Designing a nanobody against a RidA family protein

The target is a RidA family protein from Pseudomonadota. The site is mostly loops, with a little helix and strand alongside. All structures and binding outcomes here are computed, and none comes from an assay.

Target sequence: MGKRRSIDVEGFSHGANPIPAASRVGNIVMTGGVSGLDPATQTIPPDAAEQCRLMFANLRRILEAAGTSPDDVVKVTVWIRNQKVREVINPQWLAMFPNAASRPARHTLLNENLAGSLLIQCDAMAVITAG

Starting nanobody: QVQLVESGGGLVQAGGSLRLSCAASGSTYRFNEEGWYRQAPGKQRELVATIYYDGSTNYADSVKGRFTISRDNAKNTVYLQMNSLKPEDTAVYYCRHELAGMDGADFYWGQGTQVTVSS

Co-folded model of the target and the binder:
């Protein structure tokens, strides 16, 4: 039995890079970079709000593939290419984490050097509590 | 394996025109963004024009109104029509295409084609 398990999701690609969507050790899950990639078409829409919607949808799929859910997320780090992108986050954030008493921590950071066409990207940490 | 091959460069008098072509092969996915960059001797490589998968385009200010990027999906080829050429357009022109990814993107570059604009 291996201690670390790589989590793959159909349609999630890092091109030629040998990177899983997430890693899991015991009850701890760490995602890699999560973007607004449309897994059906392998494209990133030009609109920041649509990228953000897909990014959160992709995050959910990764968490589910790892055997967890948004309820177990402890921290999300969000990277934005410019300050205007910040305004697209809260609608998706509130949709995924509607209970104010039970939201993960969030750190939103500016990164004007995000790869390629990315306007927004995140990563997340989840801790699976005993079922 | 993705390969990009540029063609259409050469020597042209100021005020003239050239059309560059970039033929792509080896990709099983459509490119998210396709485009052209150029590098003059002693300078950094700079963006010239891009075309996004949805057909929208972006141009460097120095070429707006003179250069047009276009795509022929049937030939898997991207073109740069360069009109009203100036000596300062002299450079090696490279096509660059983006395959999108979750963590980042992969970029593929051609080997370049020389454009020389004489006064």
């Amino acid at each position: 039995m291996g201690k670390r398990r790589s989590i793959d999701v159909e349609g999630f690609s890092h091109g030629a890079n040998p990177i899983p969507a997430a890693s899991r050790v015991g009850n701890i899950v760490m995602t890699g970079g999560v973007s607004g990639l449309d897994p059906a078409t392998q494209t990133i829409p030009p609109d920041a709000a649509e990228q953000c919607r897909l990014m959160f949808a992709n995050l959910r799929r990764i968490l589910e593939a790892a055997g967890t859910s948004p309820d177990d997320v402890v921290k999300v780090t969000v990277w934005i290419r410019n300050q205007k992108v910040r305004e697209v986050i809260n609608p998706q954030w509130l949709a995924m984490f509607p209970n104010a008493a039970s939201r993960p921590a969030r750190h939103t950071l500016l990164n004007e050097n995000l790869a390629g066409s990315l306007l927004i990207q995140c990563d997340a940490m989840a801790v699976i509590t005993a079922g | 394996q993705v390969q990009l091959v540029e063609s259409g460069g050469g020597l042209v008098q100021a005020g003239g025109s050239l059309r560059l072509s970039c033929a792509a092969s080896g990709s099983t996915y459509r490119f998210n963004e396709e485009g052209w960059y150029r590098q003059a001797p002693g300078k950094q490589r700079e963006l010239v024009a891009t075309i996004y998968y949805d057909g929208s385009t972006n141009y460097a200010d120095s070429v707006k109104g003179r250069f047009t990027i276009s795509r022929d999906n049937a030939k898997n080829t991207v073109y740069l029509q360069m009109n009203s050429l100036k000596p300062e357009d002299t450079a090696v022109y490279y096509c660059r295409h983006e395959l999108a990814g979750m963590d980042g993107a992969d970029f593929y570059w051609g080997q370049g084609t020389q454009v020389t604009v004489s006064s």

Numbering runs sequentially along each chain, without an antibody scheme, and residues are the nanobody's unless marked as the target's. Initially, CDR1 and CDR2 meet the target's Gln42 to Pro46 and Ser117, while CDR3 tucks Met102 among the target's Phe12, His14, Val34 and Leu37. Each round mutates the running best, beginning with this design.

Q: Does predicted binding improve with phenylalanine in place of Tyr29 (CDR1) and glycine in place of Tyr52 (CDR2)?

A: No, predicted binding is on a par, and the starting design stays. Position 29 lets go of the target's Gln42, and position 52 of the target's Ile44, Pro46 and Ser117. Either those contacts matter little, or new packing by Asn32 and Ala105 compensates.

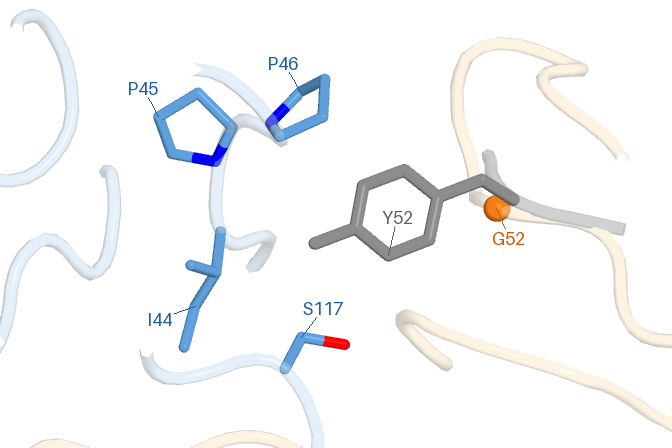
Glycine in place of Tyr52 near the target's Ile44, Pro46 and Ser117, with the old side chain gray, the new orange and the target blue. In every panel, a dashed line is a polar contact in that particular model; the text goes by what most predictions agree on, which may be fewer bonds.

Q: Which is predicted to bind more strongly, the running best or a variant with asparagine in place of Tyr52 and threonine in place of Gly101 (CDR3)?

A: The variant is predicted to be stronger and becomes the running best. Asn52 gives up the tyrosine's contacts, but Thr101 keeps a backbone hydrogen bond to the target's Ser35 and adds packing against the target's His14. A side chain may fill space that glycine leaves empty.

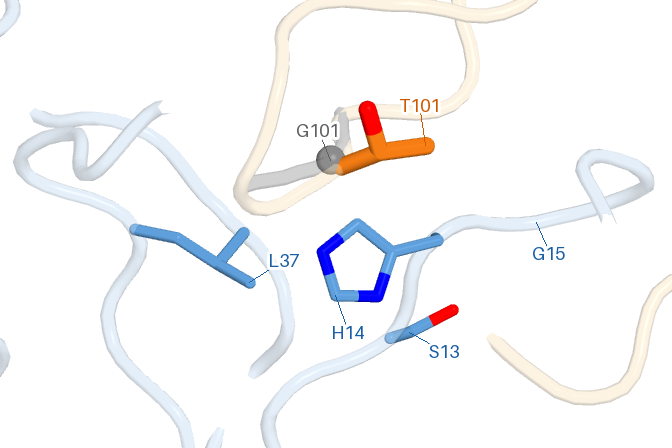
Threonine in place of Gly101, beside the target's Ser13, His14 and Gly15.

Q: Is modelled binding preserved, improved or reduced with proline in place of Asn32, glutamate in place of both Asp54 and Asp106, and serine in place of Thr101?

A: Sharply reduced in the prediction, with no reliable bound arrangement. Asn32 hydrogen-bonds to the target's Ile44 backbone and Ser117. Proline cannot donate such bonds, making it one plausible culprit.

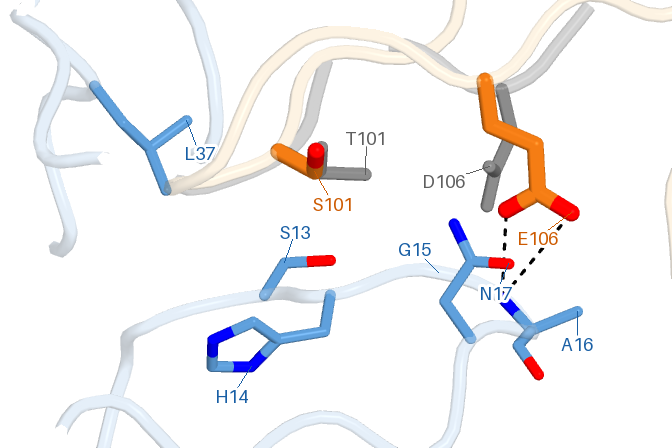
Serine in place of Thr101 and glutamate in place of Asp106, near the target's His14, Ala16 and Asn17.

Q: True or false: alanine in place of Glu98, phenylalanine in place of Ala100 and glutamate in place of Asp103, all in CDR3, are predicted to favor binding.

A: False; they are predicted to disfavor it. Phe100 adds packing on the target's Ser117, and Glu103 hydrogen-bonds to the target's His14. Those gains apparently cannot replace Glu98's hydrogen bonds to that serine's backbone and side chain, or Asn32's lost bond to the target's Ile44.

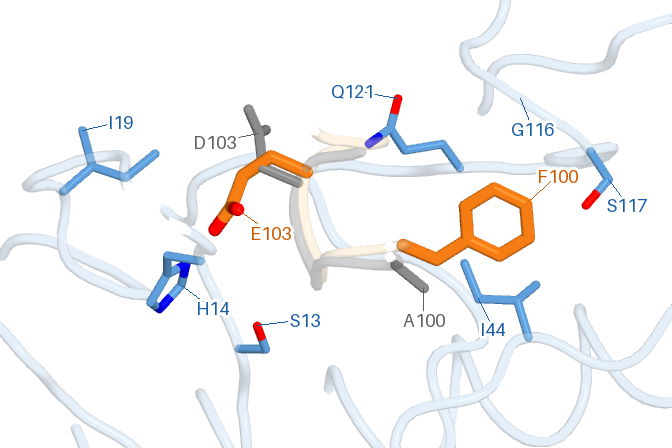
Glutamate in place of Asp103 and phenylalanine in place of Ala100, with the target's His14, Ile44 and Ser117.

Q: Is computed binding worse with threonine in place of Arg30, phenylalanine in place of Glu98, valine in place of Thr101 and methionine in place of Asp103?

A: Yes, predicted binding is far worse, and no convincing complex emerges. Both acids become hydrophobic, and phenylalanine cannot supply Glu98's hydrogen bonds, which may contribute.

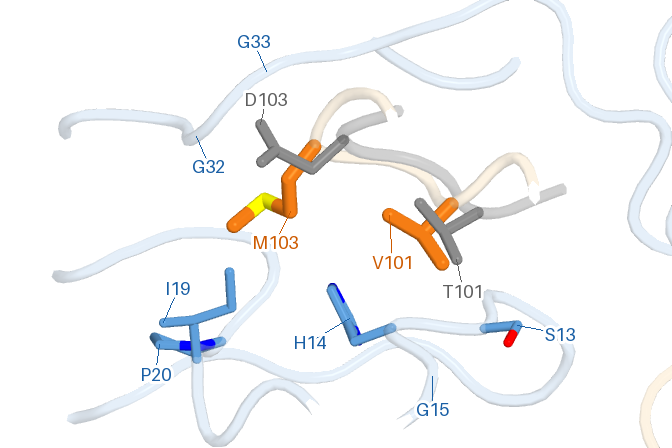
Methionine in place of Asp103 and valine in place of Thr101, near the target's His14, Ile19 and Gly33.

Q: Does modelled binding improve with asparagine in place of Tyr53, aspartate in place of Ala100 and serine in place of Asp103?

A: No, predicted binding declines steeply. Tyr53's ring no longer covers the target's Thr43, Ile44 and Pro45, and position 103 stops packing on the target's Ile19 and Gly33. Asp100 hydrogen-bonds to the target's Ser117, but Glu98 loses its bond to that residue's backbone, so the acids may compete.

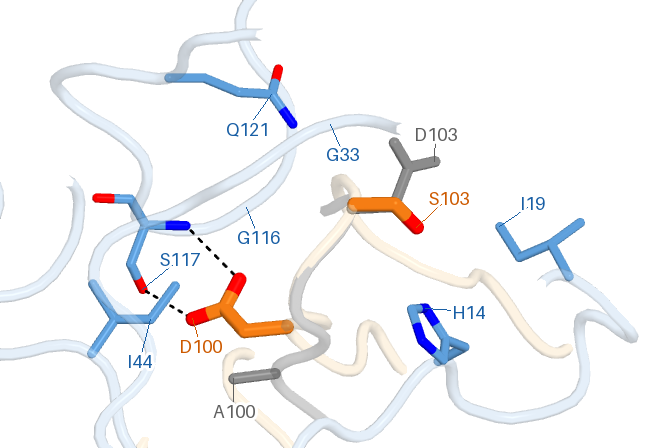
Serine in place of Asp103 and aspartate in place of Ala100, with the target's Ile19, Gly33 and Ser117.

Q: Which is expected to bind more strongly, the running best or a variant with glutamine in place of Asn32, alanine in place of Glu98 and leucine in place of Ala105?

A: The running best, by prediction. Gln32 keeps asparagine's hydrogen bonds, and Leu105 shifts packing from the target's Ala115 to its Gly116. Ala98 again leaves the target's Ser117, suggesting that the carboxylate matters.

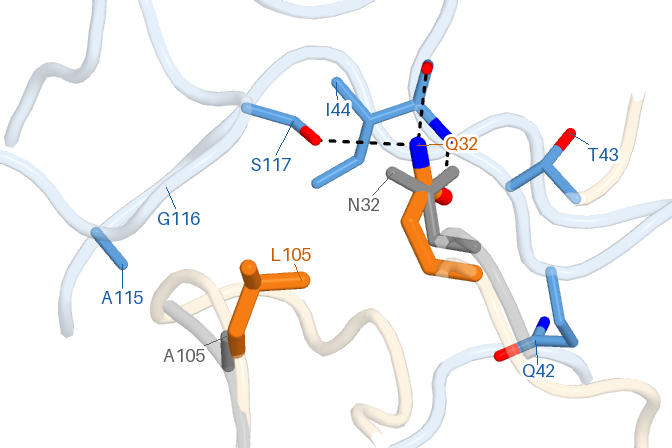
Glutamine in place of Asn32 and leucine in place of Ala105, near the target's Ile44, Gly116 and Ser117.

Q: Is computed binding preserved, improved or reduced with asparagine in place of Arg30, valine in place of Ser56, phenylalanine in place of Thr101 and serine in place of Gly104?

A: Improved in the prediction, making this the running best. Phe101 loses the bond to the target's Ser35 but spreads across the target's Ser13, His14 and Gly15, a stretch that plausibly suits a flat ring. Asn30 trades packing on the target's Thr43 for a hydrogen bond to its Thr41 backbone. Ser104 only grazes the surface, and Val56 makes no lasting contact.

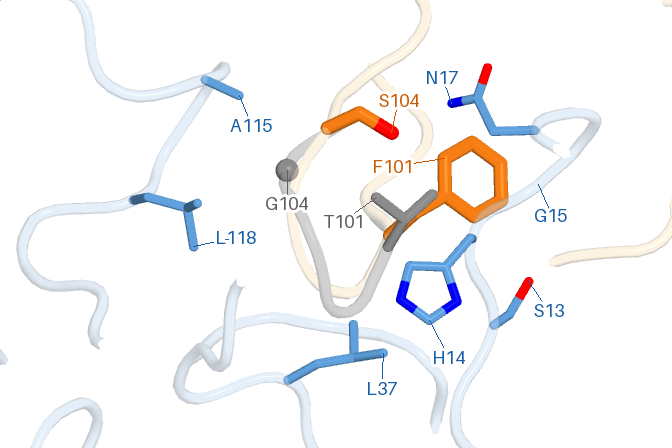
Phenylalanine in place of Thr101 and serine in place of Gly104, beside the target's Ser13, His14, Gly15 and Asn17.

Q: True or false: serine in place of Asn30 and tyrosine in place of both Ser104 and Ala105 are expected to favor binding.

A: False; predicted binding suffers badly, with no dependable placement. The small residues at 104 and 105 skim the target around its Ala115, where bulky rings may not fit.

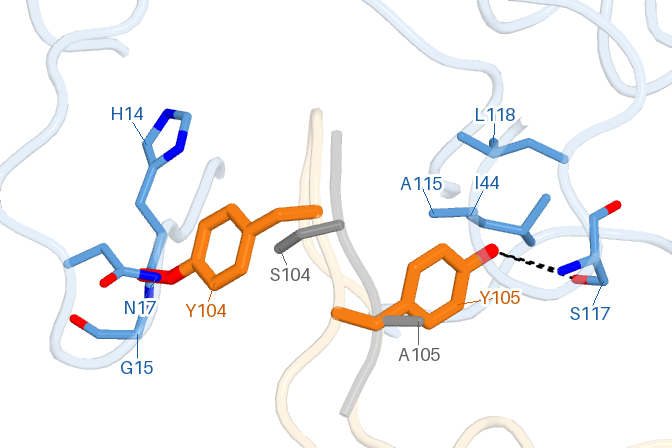
Tyrosine in place of both Ser104 and Ala105, near the target's His14, Asn17 and Ala115.

Q: Is predicted binding worse with aspartate in place of Tyr29, arginine in place of Asn32, tyrosine in place of Phe101 and lysine in place of Ser104?

A: Yes, much worse in the model, which finds no credible complex. Long, charged side chains replace Asn32's compact amide and the small Ser104, and either could crowd the interface.

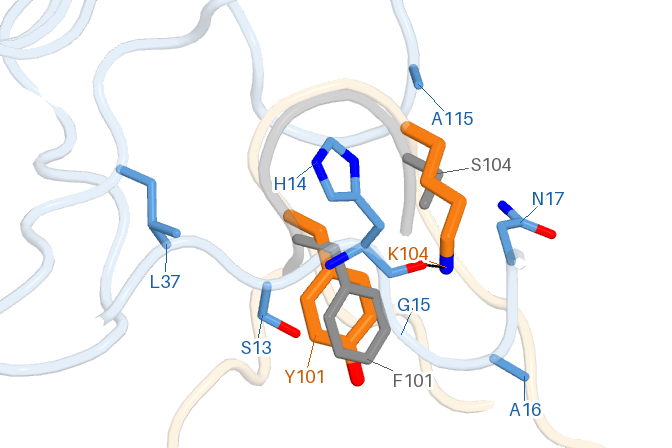
Tyrosine in place of Phe101 and lysine in place of Ser104, near the target's His14, Gly15 and Asn17.

Q: Does computed binding improve with arginine in place of Asn30, phenylalanine in place of Asn52 and glycine in place of Ser104?

A: No, predicted binding falls a long way. Arg30 swaps the hydrogen bond to the target's Thr41 for packing on its Thr43, Phe52 rests on the target's Pro46, and Gly104 remains marginal. These modest shifts do not explain so large a drop.

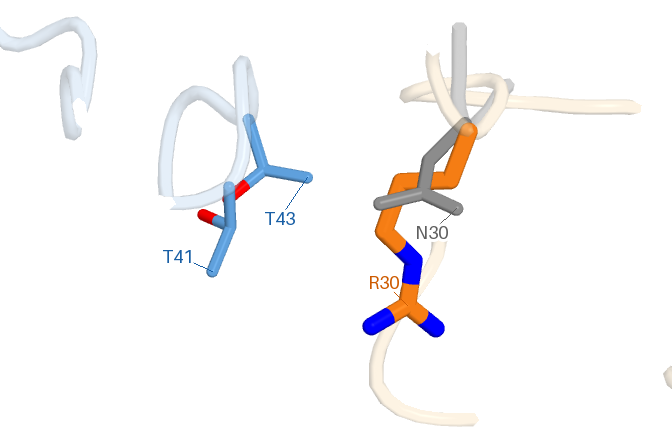
Arginine in place of Asn30, beside the target's Thr41 and Thr43.

Q: Which is predicted to bind more strongly, the running best or a variant with arginine in place of both Asn30 and Phe101, and glycine in place of Ser104?

A: The running best is predicted to be stronger. Arg101 reaches the target's His14 and Gly15 but misses its Ser13, and the bond to the target's Thr41 disappears again. Arg30 and Gly104 recur from the previous round, so either may be costly.

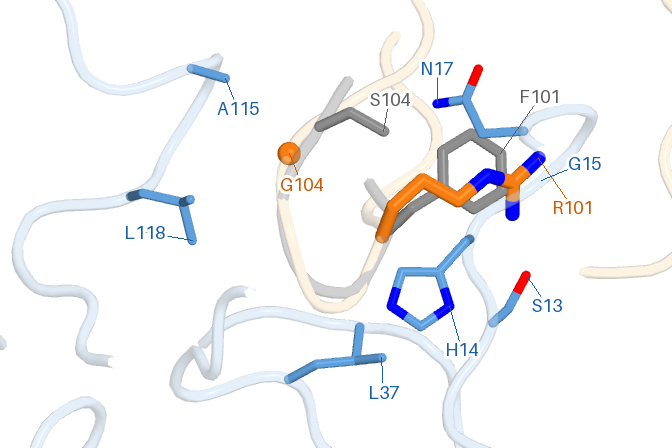
Arginine in place of Phe101 and glycine in place of Ser104, with the target's Ser13, His14 and Gly15.

Q: Is predicted binding preserved, improved or reduced with phenylalanine in place of Asn52 and glutamate in place of Asp106?

A: Reduced, the model predicts. Glu106 gains a hydrogen bond to the target's Ala16 backbone, but Phe52 merely brushes the target's Ser117, and Asn30 and Tyr53 leave its Thr41. The ring may be adding bulk without useful packing.

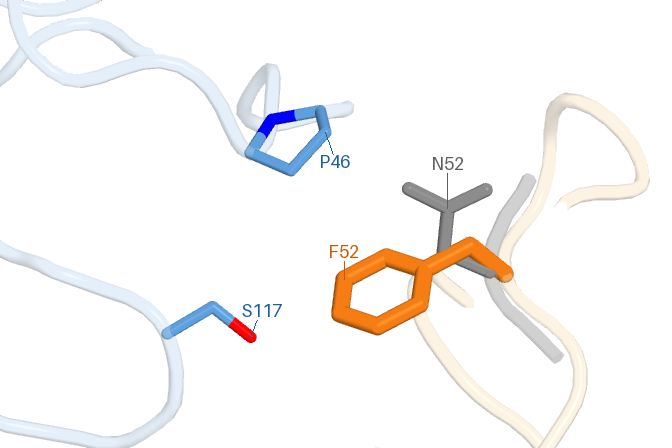
Phenylalanine in place of Asn52, near the target's Pro46 and Ser117.

Q: True or false: proline in place of Tyr29, valine in place of Glu33 and phenylalanine in place of Asn52 are predicted to favor binding.

A: True in the prediction, and this becomes the running best. Pro29 leaves the target's Gln42, Val33 stays peripheral, and the contacts with the target's Thr41 go. However, Phe52 now packs against the target's Pro46 and Ser117, and Val56 joins it on that proline. Since Phe52 also appears in variants predicted to be weaker, the CDR1 mutations may help seat it.

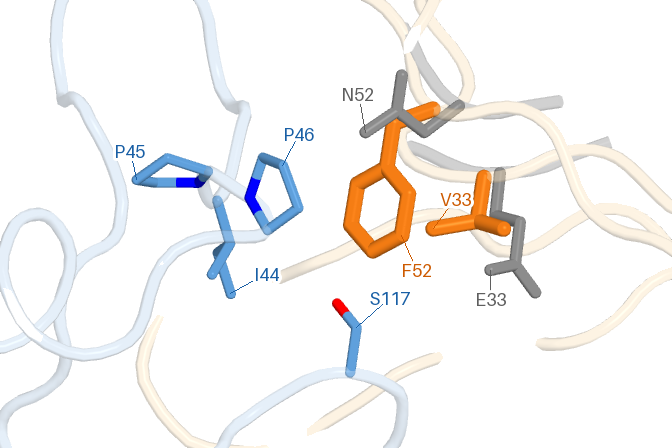
Phenylalanine in place of Asn52 and valine in place of Glu33, with the target's Ile44, Pro46 and Ser117.

Q: Is modelled binding worse with arginine in place of both Glu98 and Ser104, and tyrosine in place of Phe101?

A: Yes, far worse by prediction, with no trustworthy bound structure. Reversing the charge at 98 probably breaks the bonds to the target's Ser117, and position 104 again carries a large side chain.

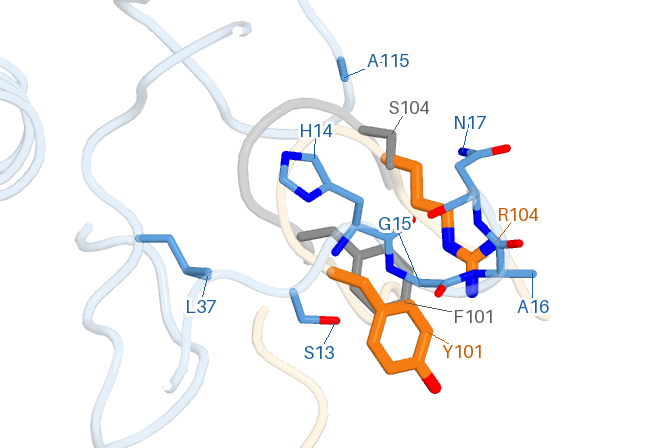
Tyrosine in place of Phe101 and arginine in place of Ser104, overlaid on the earlier design's pose near the target's His14, Gly15 and Asn17.

The overall best carries Pro29, Asn30, Val33, Phe52, Val56, Phe101 and Ser104. It is predicted to bind far better than the start, through a confidently modelled interface.

Final nanobody: QVQLVESGGGLVQAGGSLRLSCAASGSTPNFNVEGWYRQAPGKQRELVATIFYDGVTNYADSVKGRFTISRDNAKNTVYLQMNSLKPEDTAVYYCRHELAFMDSADFYWGQGTQVTVSS

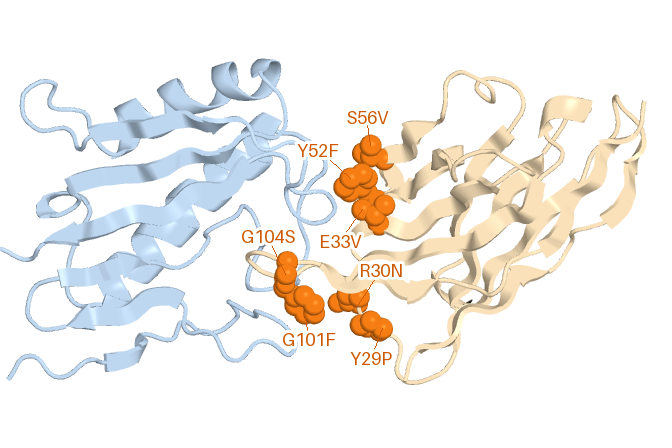
The final complex, with the target pale blue, the nanobody pale orange and side chains that differ from the start as orange spheres.

What does this target want? The predictions favor a polar center, with the amide of Asn32 and the carboxylate of Glu98 bonding to the target's Ser117, and Asn32 also holding the target's Ile44 backbone. Around it they favor hydrophobic packing: Phe52, Tyr53 and Val56 along the target's Thr43 to Pro46, a small Ala100 on its Ile44, and Phe101 across its Ser13 to Gly15. Met102 packs extensively, though it is never varied.

They disfavor replacing Asn32, Tyr53, Glu98 or Asp103, putting a large side chain at 104, and restoring Arg30 with Gly104. Because mutations always come in groups, these preferences are inferences, and Phe52 shows how much one can depend on the rest of the design.